A binder for this site has to reconcile two kinds of chemistry. The target, a TetR family transcriptional regulator from Actinomycetes, presents several helical arginines beside a patch of leucine, glycine and proline, with a stretch rich in serine and threonine nearby. Charges and hydroxyls need polar partners, while the nonpolar surface needs covering. All structures and binding verdicts here came from computation, and none from experiment.

Target sequence: MVRASELLTQDEVGLLTRALLEWGGPAHCSDQLAVGMGFGGTQDLLDQGRRLRNALREDAPLNAADWARTLLATEIVFVSDLAGSGVEWSTTTGRDDEATIRMLRVIQRKLARTVSRYYGKRPSE

Starting nanobody, numbered sequentially rather than by an antibody scheme: QLQLVESGGGLVQAGGSMRLSCAASRNIADSSVGWHRQAPGKQRELVALIKKDGTGYADSVKGRFTISRDNTKNTVYLQMNSLKVEDTAVYYCAADDPEEFEWYWGQGTQVTVSS

Backbone model:
């Protein structure tokens, strides 16, 4: 199990926690989409999202599945903002799109080994 | 638990104005507070949001709706001008809680715009 402080800056953790929060507010999620992100459905996404946000804020250790679901939920809520909330990411979060994608790429690189079991082996790693 | 109560909804003619209020059970000065609406058979959509450092609006209401806050009353307002039949919906207030890091929702208030 890995703590956020071992891999990520406070600002990077802030992006993850804000993204998970969006699912409980402006971003809508079907049961099918929640299952696609690795949750048991919409209610499980909300319940696990709360657990994951609290764990990130308290620097509690998370397992690989927790990290993978956190990362995927962040990627989807940011990239699919118009389908989810109906307004742009910057409107609901105050975060700039360009800055968000740059930080997300850094997060993805930092989490790559932690979440690799979720995706299987990579061809070029 | 943060509680939110909407008021001010009702029937109004197209072209008219209406002000909605969202009263919070405690201080919301540091909260993000949004107005959402849901028409019958439609998805709920964010209409307006106020944060400590700014406001945001959906394109469909820009120039017609204004969100504002009175922190001494723990109340957020939505001033709706130049109302259209398409604005007919249940309007919900939602606020995050910086300490709980969670969204809280009101029960909603009906706005009906007649032609």
């Amino acid at each position: 199990m890995v703590r956020a402080s071992e891999l990520l800056t406070q600002d990077e953790v802030g992006l993850l926690t804000r993204a998970l929060l969006e699912w409980g507010g402006p971003a809508h999620c079907s049961d099918q989409l929640a299952v696609g992100m690795g949750f048991g459905g919409t209610q499980d996404l909300l319940d696990q999202g709360r657990r994951l946000r609290n764990a990130l804020r308290e620097d509690a250790p998370l397992n690989a599945a927790d990290w993978a679901r956190t990362l995927l939920a962040t990627e989807i809520v940011f990239v699919s903002d118009l389908a989810g909330s109906g307004v742009e990411w910057s409107t609901t979060t105050g975060r700039d799109d360009e800055a968000t994608i740059r930080m997300l790429r850094v997060i993805q690189r930092k989490l790559a080994r932690t979440v690799s079991r979720y995706y299987g082996k990579r061809p070029s790693e | 638990q943060l509680q939110l109560v909407e008021s001010g909804g009702g029937l109004v003619q197209a072209g008219g104005s209406m002000r909605l209020s969202c009263a919070a059970s405690r201080n919301i000065a540091d909260s993000s507070v949004g107005w959402h609406r849901q028409a019958p058979g439609k998805q709920r959509e964010l209409v307006a949001l106020i944060k400590k450092d700014g406001t945001g609006y959906a394109d469909s209401v820009k120039g017609r709706f204004t969100i504002s806050r009175d922190n001494t009353k723990n109340t957020v307002y939505l001033q709706m001008n130049s109302l259209k039949v398409e604005d007919t919906a249940v309007y919900y207030c939602a606020a995050d809680d910086p300490e709980e890091f969670e969204w809280y929702w009101g029960q909603g208030t009906q706005v009906t715009v007649s032609s």

In the starting model, CDR3 formed salt bridges from Asp96 to target Arg18 and from Glu102 to target Arg50 and Arg53. The nanobody's framework also took part: His36, Arg44, Leu46 and Trp105 lay against target Pro26, His28, Val87 and Gly25, respectively. Each variant was built on the best design so far, the incumbent, and compared with it.

The first mutation was Leu49 to Tyr in CDR2, where the leucine grazed target Thr91 and Thr92. Predicted binding was essentially unchanged, and leucine stayed. The ring rested more fully on both threonines, but the added contact brought no evident benefit.

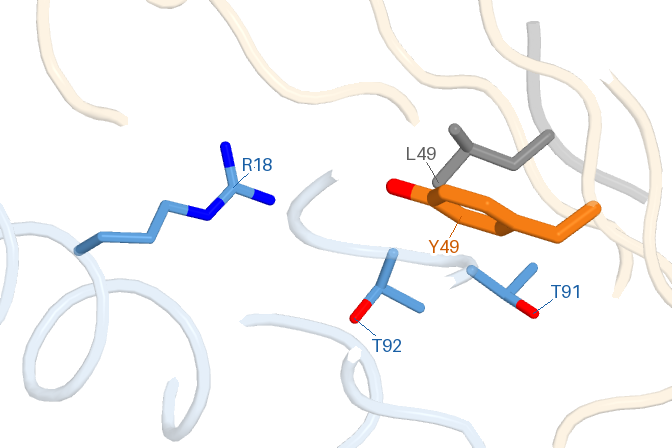
Leu49 to Tyr near target Thr91 and Thr92, with the old side chain gray, the new one orange and target residues blue. Each close-up shows one of several predicted models, with close polar atoms joined by dashes; some don't hold up in repeat predictions, and the text doesn't count them.

Three CDR3 mutations came together: Glu99 to Gly, Glu100 to Gln and Phe101 to Leu. Glu99 had a backbone hydrogen bond to target Arg57, and Glu100 skimmed target Asn54 and Arg57. Phe101 lay against target Thr17 and Arg57, with a backbone bond to Arg53. This variant was a better predicted binder and became the incumbent. Leu101 kept the Arg53 bond and Arg57 packing, while Gly99 and Gln100 only brushed Arg57. These contacts did not explain the gain, and this variant alone could not apportion it.

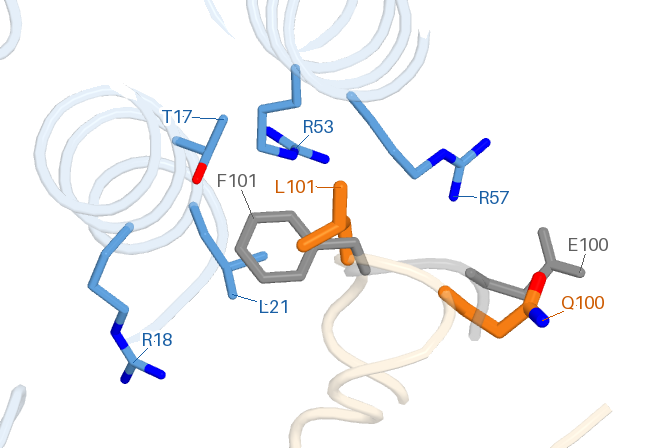
Phe101 to Leu and Glu100 to Gln, with target Thr17, Arg53 and Arg57.

Asp96 to Ser replaced the binder's salt-bridge partner for target Arg18. Predicted binding was weaker, so aspartate stayed. The variant could not be placed reliably, but losing the charge pair was a plausible cause, since serine is neutral.

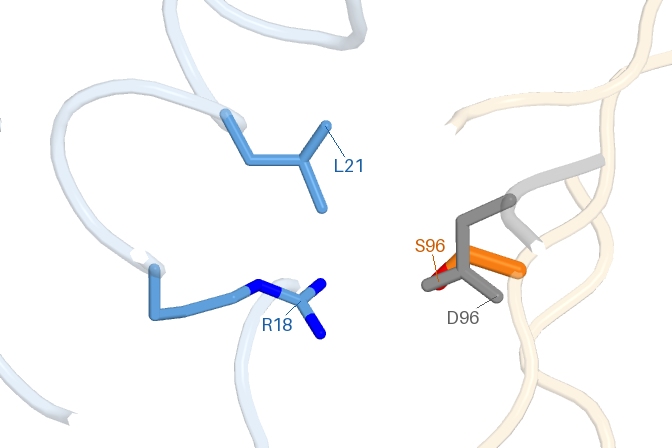
Asp96 to Ser beside target Arg18 and Leu21.

Trp103 to Asn changed a CDR3 residue that lay across target Leu21, Gly24, Gly25 and Pro26 and hydrogen-bonded to the Leu21 backbone. The mutation was predicted to destabilize the complex severely, and no dependable pose emerged. Glycines leave backbone accessible to a flat ring, and asparagine was probably unable to cover that surface.

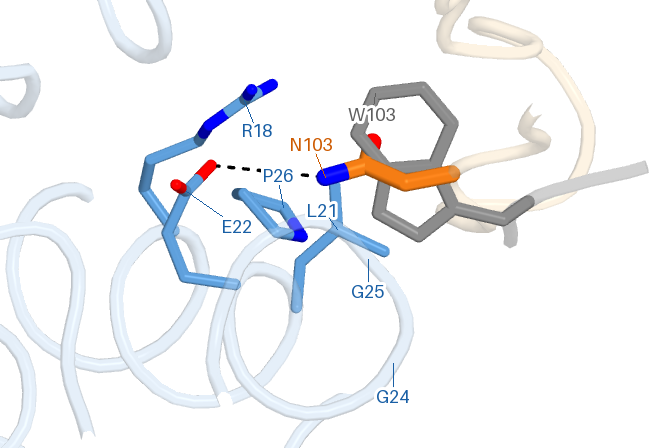
Trp103 to Asn with target Leu21, Gly24, Gly25 and Pro26.

Pro98 to Leu altered a CDR3 position with no consistent target contact. Predicted binding was stronger, and the mutation was carried forward. Leu98 lightly touched target Arg18, Leu21 and Arg57, while binder Leu49 eased away from target Thr92. A little nonpolar coverage may have helped, as may release of proline's constraint on the loop.

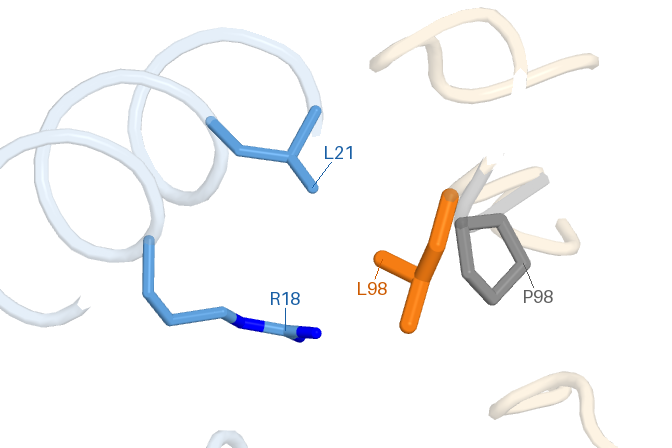
Pro98 to Leu near target Arg18 and Leu21.

Trp103 to Leu put an aliphatic side chain where the indole had covered target Leu21 and Gly24 through Pro26. The result was a far poorer predicted binder with no trustworthy pose. Hydrophobicity alone was apparently insufficient, as leucine has neither the broad face nor the side-chain hydrogen-bond donor.

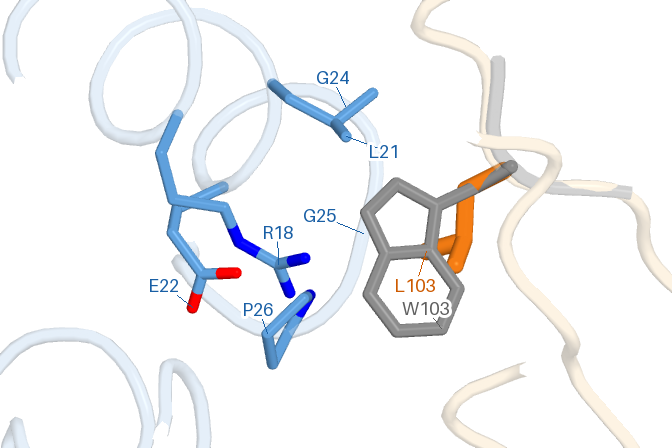
Trp103 to Leu, laid onto the earlier design's pose, with target Leu21 and Gly24 through Pro26.

Next came Leu101 to Pro. In the incumbent, this leucine nestled against target Thr17, Arg53 and Arg57 and made a backbone hydrogen bond to Arg53. Predicted binding was much weaker. Proline only grazed target Leu21, Arg53 and Arg57, and the bond disappeared, along with one that the incumbent's Gly99 made to Arg57. Proline's missing amide hydrogen and rigid ring probably both interfered.

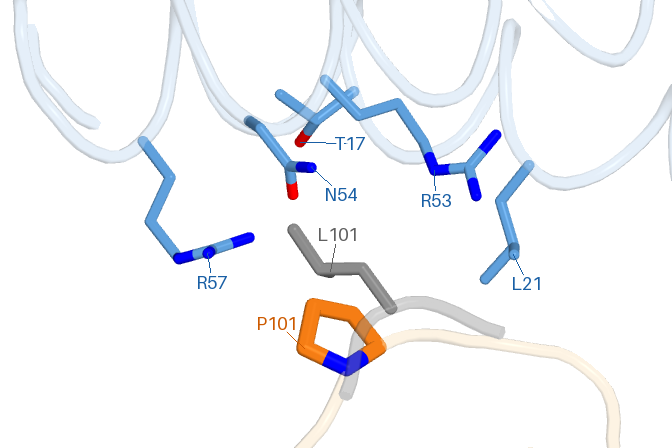
Leu101 to Pro among target Thr17, Leu21, Arg53 and Arg57.

Leu101 to Phe returned the starting residue to that seat against target Thr17, Arg53 and Arg57. It was predicted to destabilize the complex. The ring additionally reached target Arg18 and Leu21, yet the backbone bonds from binder positions 99 and 101 were lost. Its bulk may have displaced the loop, which suggested that leucine had contributed to the earlier triple mutation's gain.

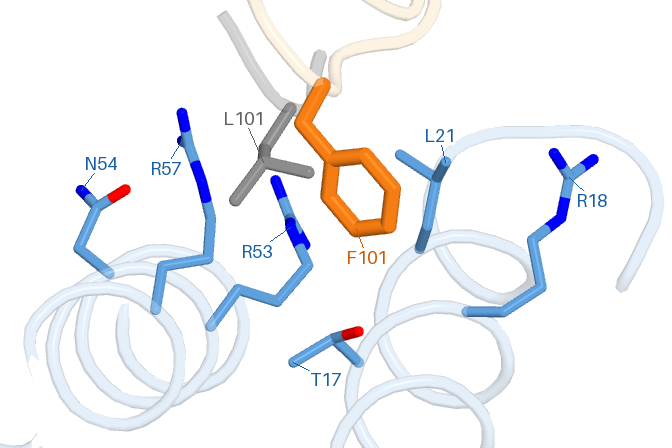
Leu101 to Phe with target Thr17, Arg18, Leu21, Arg53 and Arg57.

Leu101 to Gln offered a polar amide to the same target threonine and arginines. Predicted binding weakened sharply. Glutamine made only glancing contacts, both backbone bonds were again lost, and binder Arg44 stopped packing against target His28. Leucine's fit against the arginines' carbon chains may have been steadying the loop.

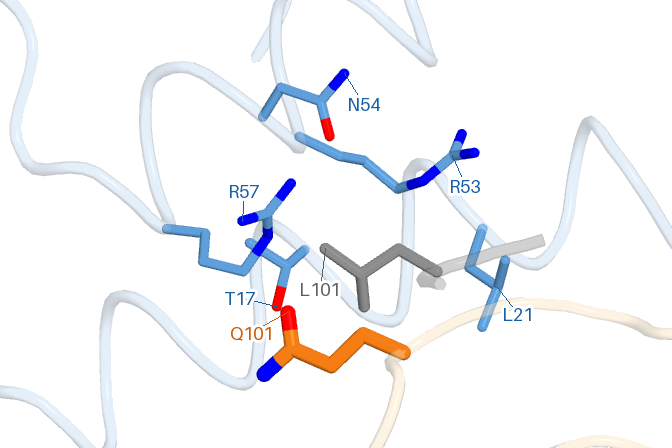
Leu101 to Gln facing target Leu21, Arg53 and Arg57.

Another variant combined Ala29 to Ile, Leu49 to Lys and Leu101 to Gln. Ala29 in CDR1 had no regular partner, Leu49 skimmed target Thr91 and Thr92, and Leu101 held the contacts just described. This was a much poorer predicted binder, with a pose too uncertain to interpret. The glutamine could have accounted for the loss, leaving the other mutations' effects unresolved.

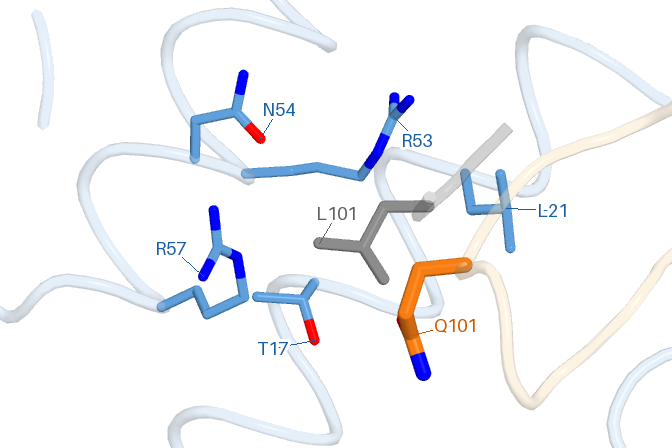
Leu101 to Gln in the combined variant, with target Thr17, Arg53 and Arg57.

Ser32 to Gly removed a CDR1 side chain that had no lasting contact with the target. Predicted binding hardly moved, and serine was retained. Glycine found no partner either, and binder Arg44 lost its packing against target His28 at little apparent cost.

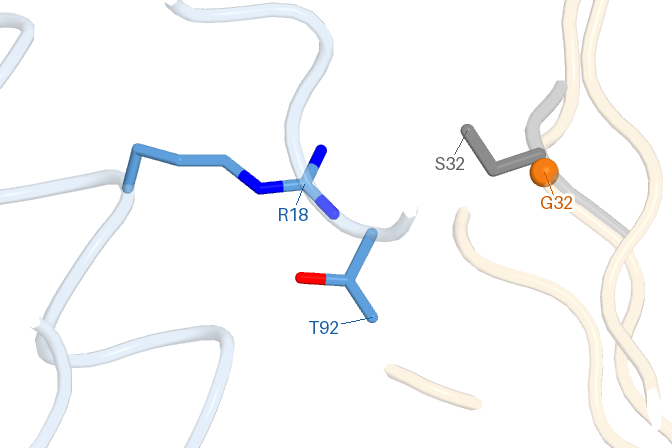
Ser32 to Gly near target Arg18 and Thr92.

Leu101 to Trp enlarged the residue resting on target Thr17, Arg53 and Arg57. Weaker predicted binding followed. The indole kept the backbone bond to Arg53 and spread onto target Arg18 and Leu21, but no longer packed against Arg53. As with phenylalanine, fit seemed to matter more than reach.

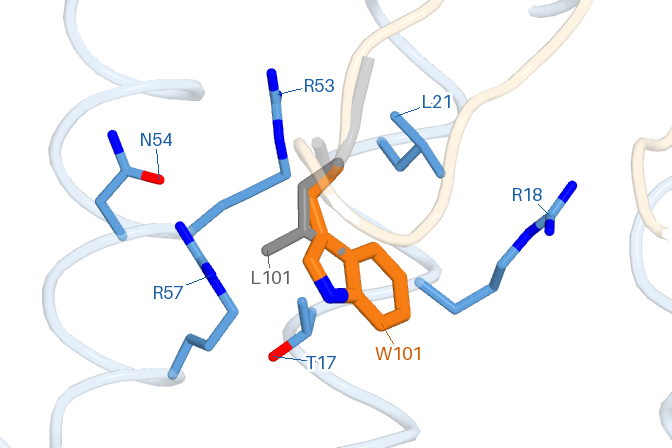
Leu101 to Trp among target Thr17, Arg18, Leu21, Arg53 and Arg57.

Ala29 to Val added bulk at a CDR1 position without a steady target partner. The variant was about as good a predicted binder as the incumbent and was not adopted. Valine likewise made no sustained contact, which probably explained the indifference.

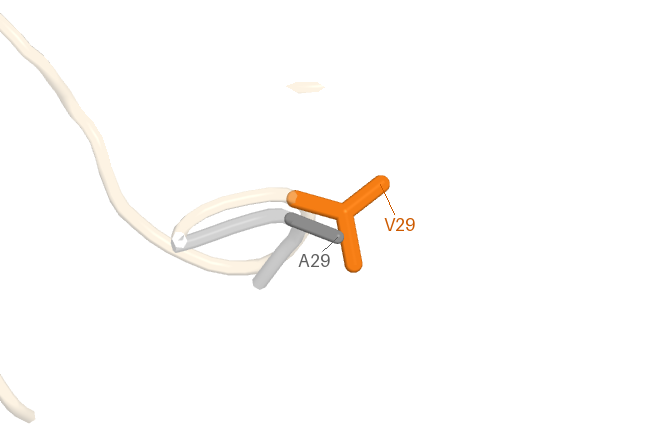
Ala29 to Val, with no target residue close enough to draw.

Lys51 to Tyr, Gln100 to Asp and Leu101 to Gln were then made together. Lys51 in CDR2 had hydrogen-bonded to the backbone of target Thr91, Gln100 had brushed target Asn54 and Arg57, and Leu101 had sat against target Thr17, Arg53 and Arg57. Predicted binding stayed about level, and the incumbent remained.

Tyr51 lay against target Thr93 and Gly94, while Asp100 and Gln101 made backbone bonds to target Arg57 and Arg53, respectively. Binder Gln43 and Leu46 gained contacts with target His28 and Pro26, although the Arg44 packing and Gly99 bond were lost. Tyr51, Asp100 or both apparently offset the glutamine's penalty, so its cost depended on context.

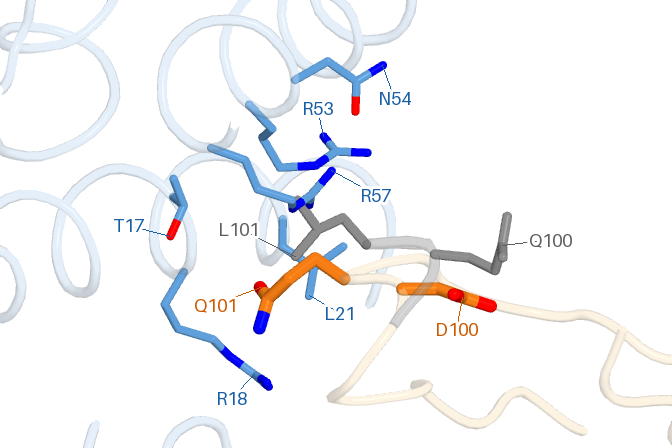
Leu101 to Gln and Gln100 to Asp beside target Arg53, Asn54 and Arg57.

Leu98 to Tyr placed a ring where leucine had lightly touched target Arg18, Leu21 and Arg57. It was predicted to destabilize the complex greatly. Tyrosine settled against Arg18 alone. It may have been too large for the position, though the contacts did not explain so steep a loss.

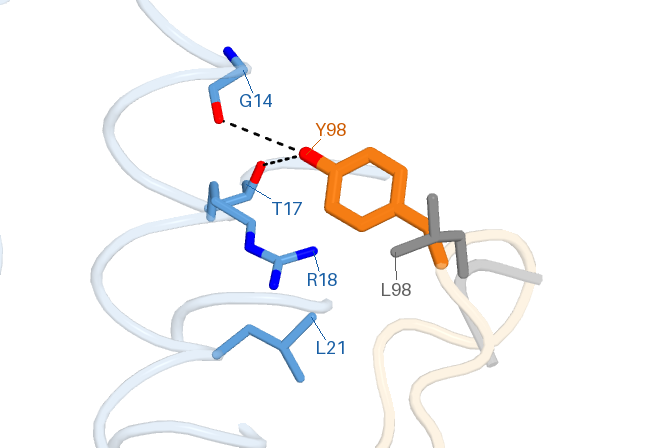
Leu98 to Tyr with target Gly14, Thr17, Arg18 and Leu21.

Ser32 to Asn was combined with Gly99 to Glu and Leu101 to Phe. Ser32 lacked a steady partner, whereas Gly99 and Leu101 made backbone bonds to target Arg57 and Arg53. The combination was a poorer predicted binder. Both bonds survived and Asn32 grazed target Arg18 and Thr92, but binder Arg44 lost its backbone bond to target His28. Phenylalanine was a likely contributor, though here its cost could not be blamed on broken CDR3 backbone bonds.

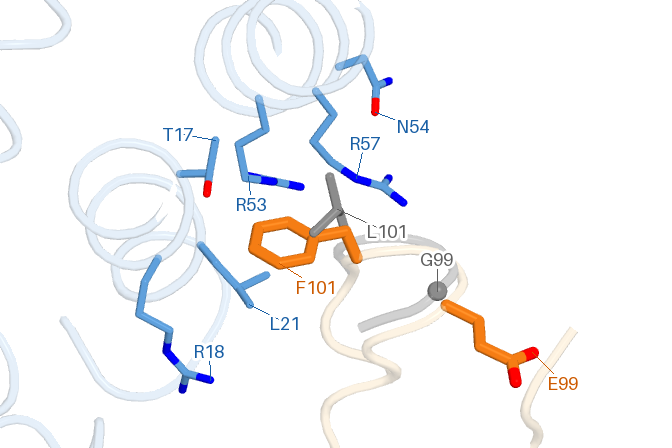
Leu101 to Phe and Gly99 to Glu near target Thr17, Arg53 and Arg57.

Trp103 to Arg exchanged the indole over target Leu21 and Gly24 through Pro26 for another planar hydrogen-bond donor. Predicted binding was far weaker, and the placement was uncertain. Like asparagine and leucine, arginine presumably could not reproduce the broad aromatic surface, and its charge may have been unwelcome at this arginine-rich site.

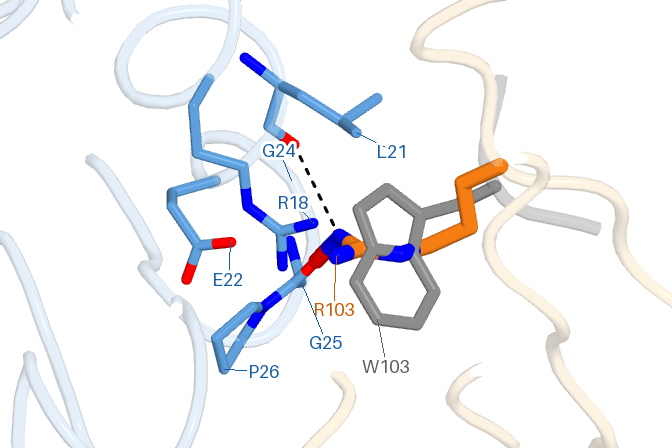
Trp103 to Arg with target Arg18, Leu21 and Gly24 through Pro26.

Gly54 to Lys added a side chain at a CDR2 position with no persistent target contact. Predicted binding was much stronger, and this variant became the incumbent. Lys54 hydrogen-bonded to target Ser90 and lay along Thr91. Binder Ser32 gained a bond to the backbone of target Thr92, and binder Leu46 and Leu49 settled onto target Pro26 and Thr91. Meanwhile, framework His36, Arg44 and Trp105 lost their packing. Lysine's long stem and terminal amine probably anchored CDR2 to the hydroxyl-rich stretch, shifting how the nanobody sat.

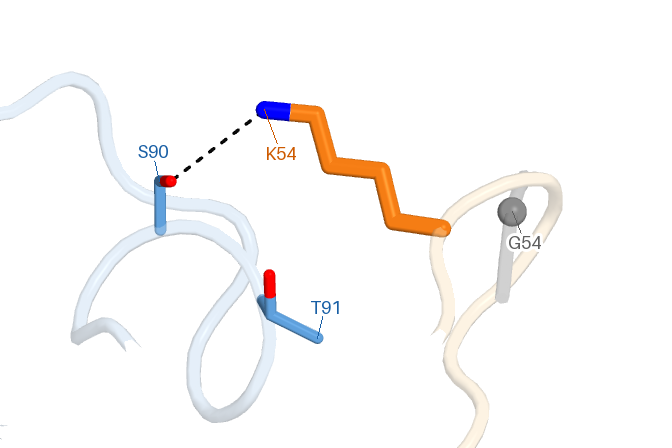
Gly54 to Lys beside target Ser90 and Thr91.

Lys51 to Val, Lys54 to Gly and Gly56 to Lys rearranged CDR2. Lys51 had come to rest on target Thr93 and Gly94, Lys54 engaged target Ser90 and Thr91, and Gly56 skimmed target Val87 and Thr91. The variant was a far poorer predicted binder and gave no reliable pose. Removing Lys54 probably contributed, but the three effects could not be separated.

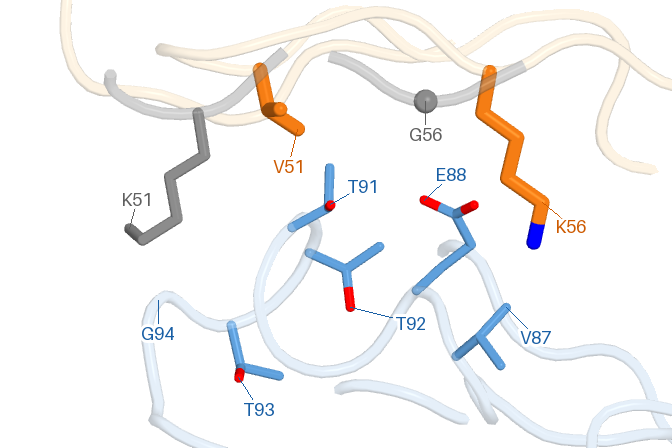
Lys51 to Val and Gly56 to Lys with target Val87, Thr91, Thr93 and Gly94.

The best design overall carried Gly54 to Lys, Pro98 to Leu, Glu99 to Gly, Glu100 to Gln and Phe101 to Leu. Its predicted binding was far stronger than the start's, and its interface was modelled with confidence.

Final sequence: QLQLVESGGGLVQAGGSMRLSCAASRNIADSSVGWHRQAPGKQRELVALIKKDKTGYADSVKGRFTISRDNTKNTVYLQMNSLKVEDTAVYYCAADDLGQLEWYWGQGTQVTVSS

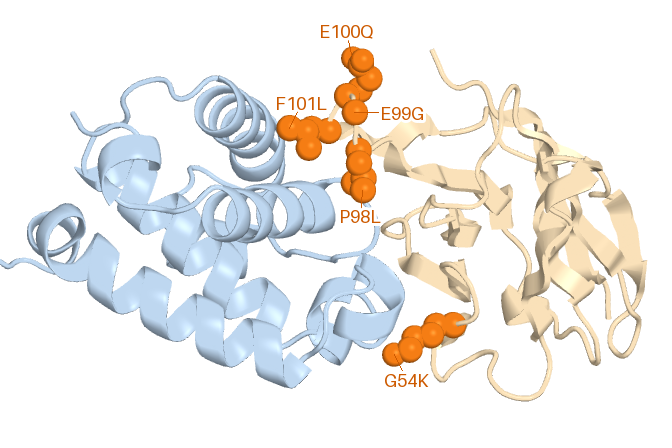
The final complex, with the target pale blue, the binder pale orange and side chains that differ from the start as orange spheres.

For this target, the predictions favored a CDR3 built around Trp103, whose indole covered the target's Leu21 and Gly24 through Pro26. They favored an acid at binder position 96 for target Arg18; Glu102 similarly paired with target Arg50 and Arg53 but was never varied. Leucine was the best residue tried at binder positions 98 and 101, in a loop making backbone bonds to target Arg53 and Arg57. In CDR2, the models preferred Lys54 reaching target Ser90 and Thr91, with binder Leu49 and Lys51 covering target Thr91 through Gly94.

The single mutations at binder positions 29, 32 and 49 made little predicted difference. The changes to avoid were replacing Trp103, neutralizing Asp96, putting aromatic rings at 98 or 101, and giving position 101 a proline or an uncompensated glutamine.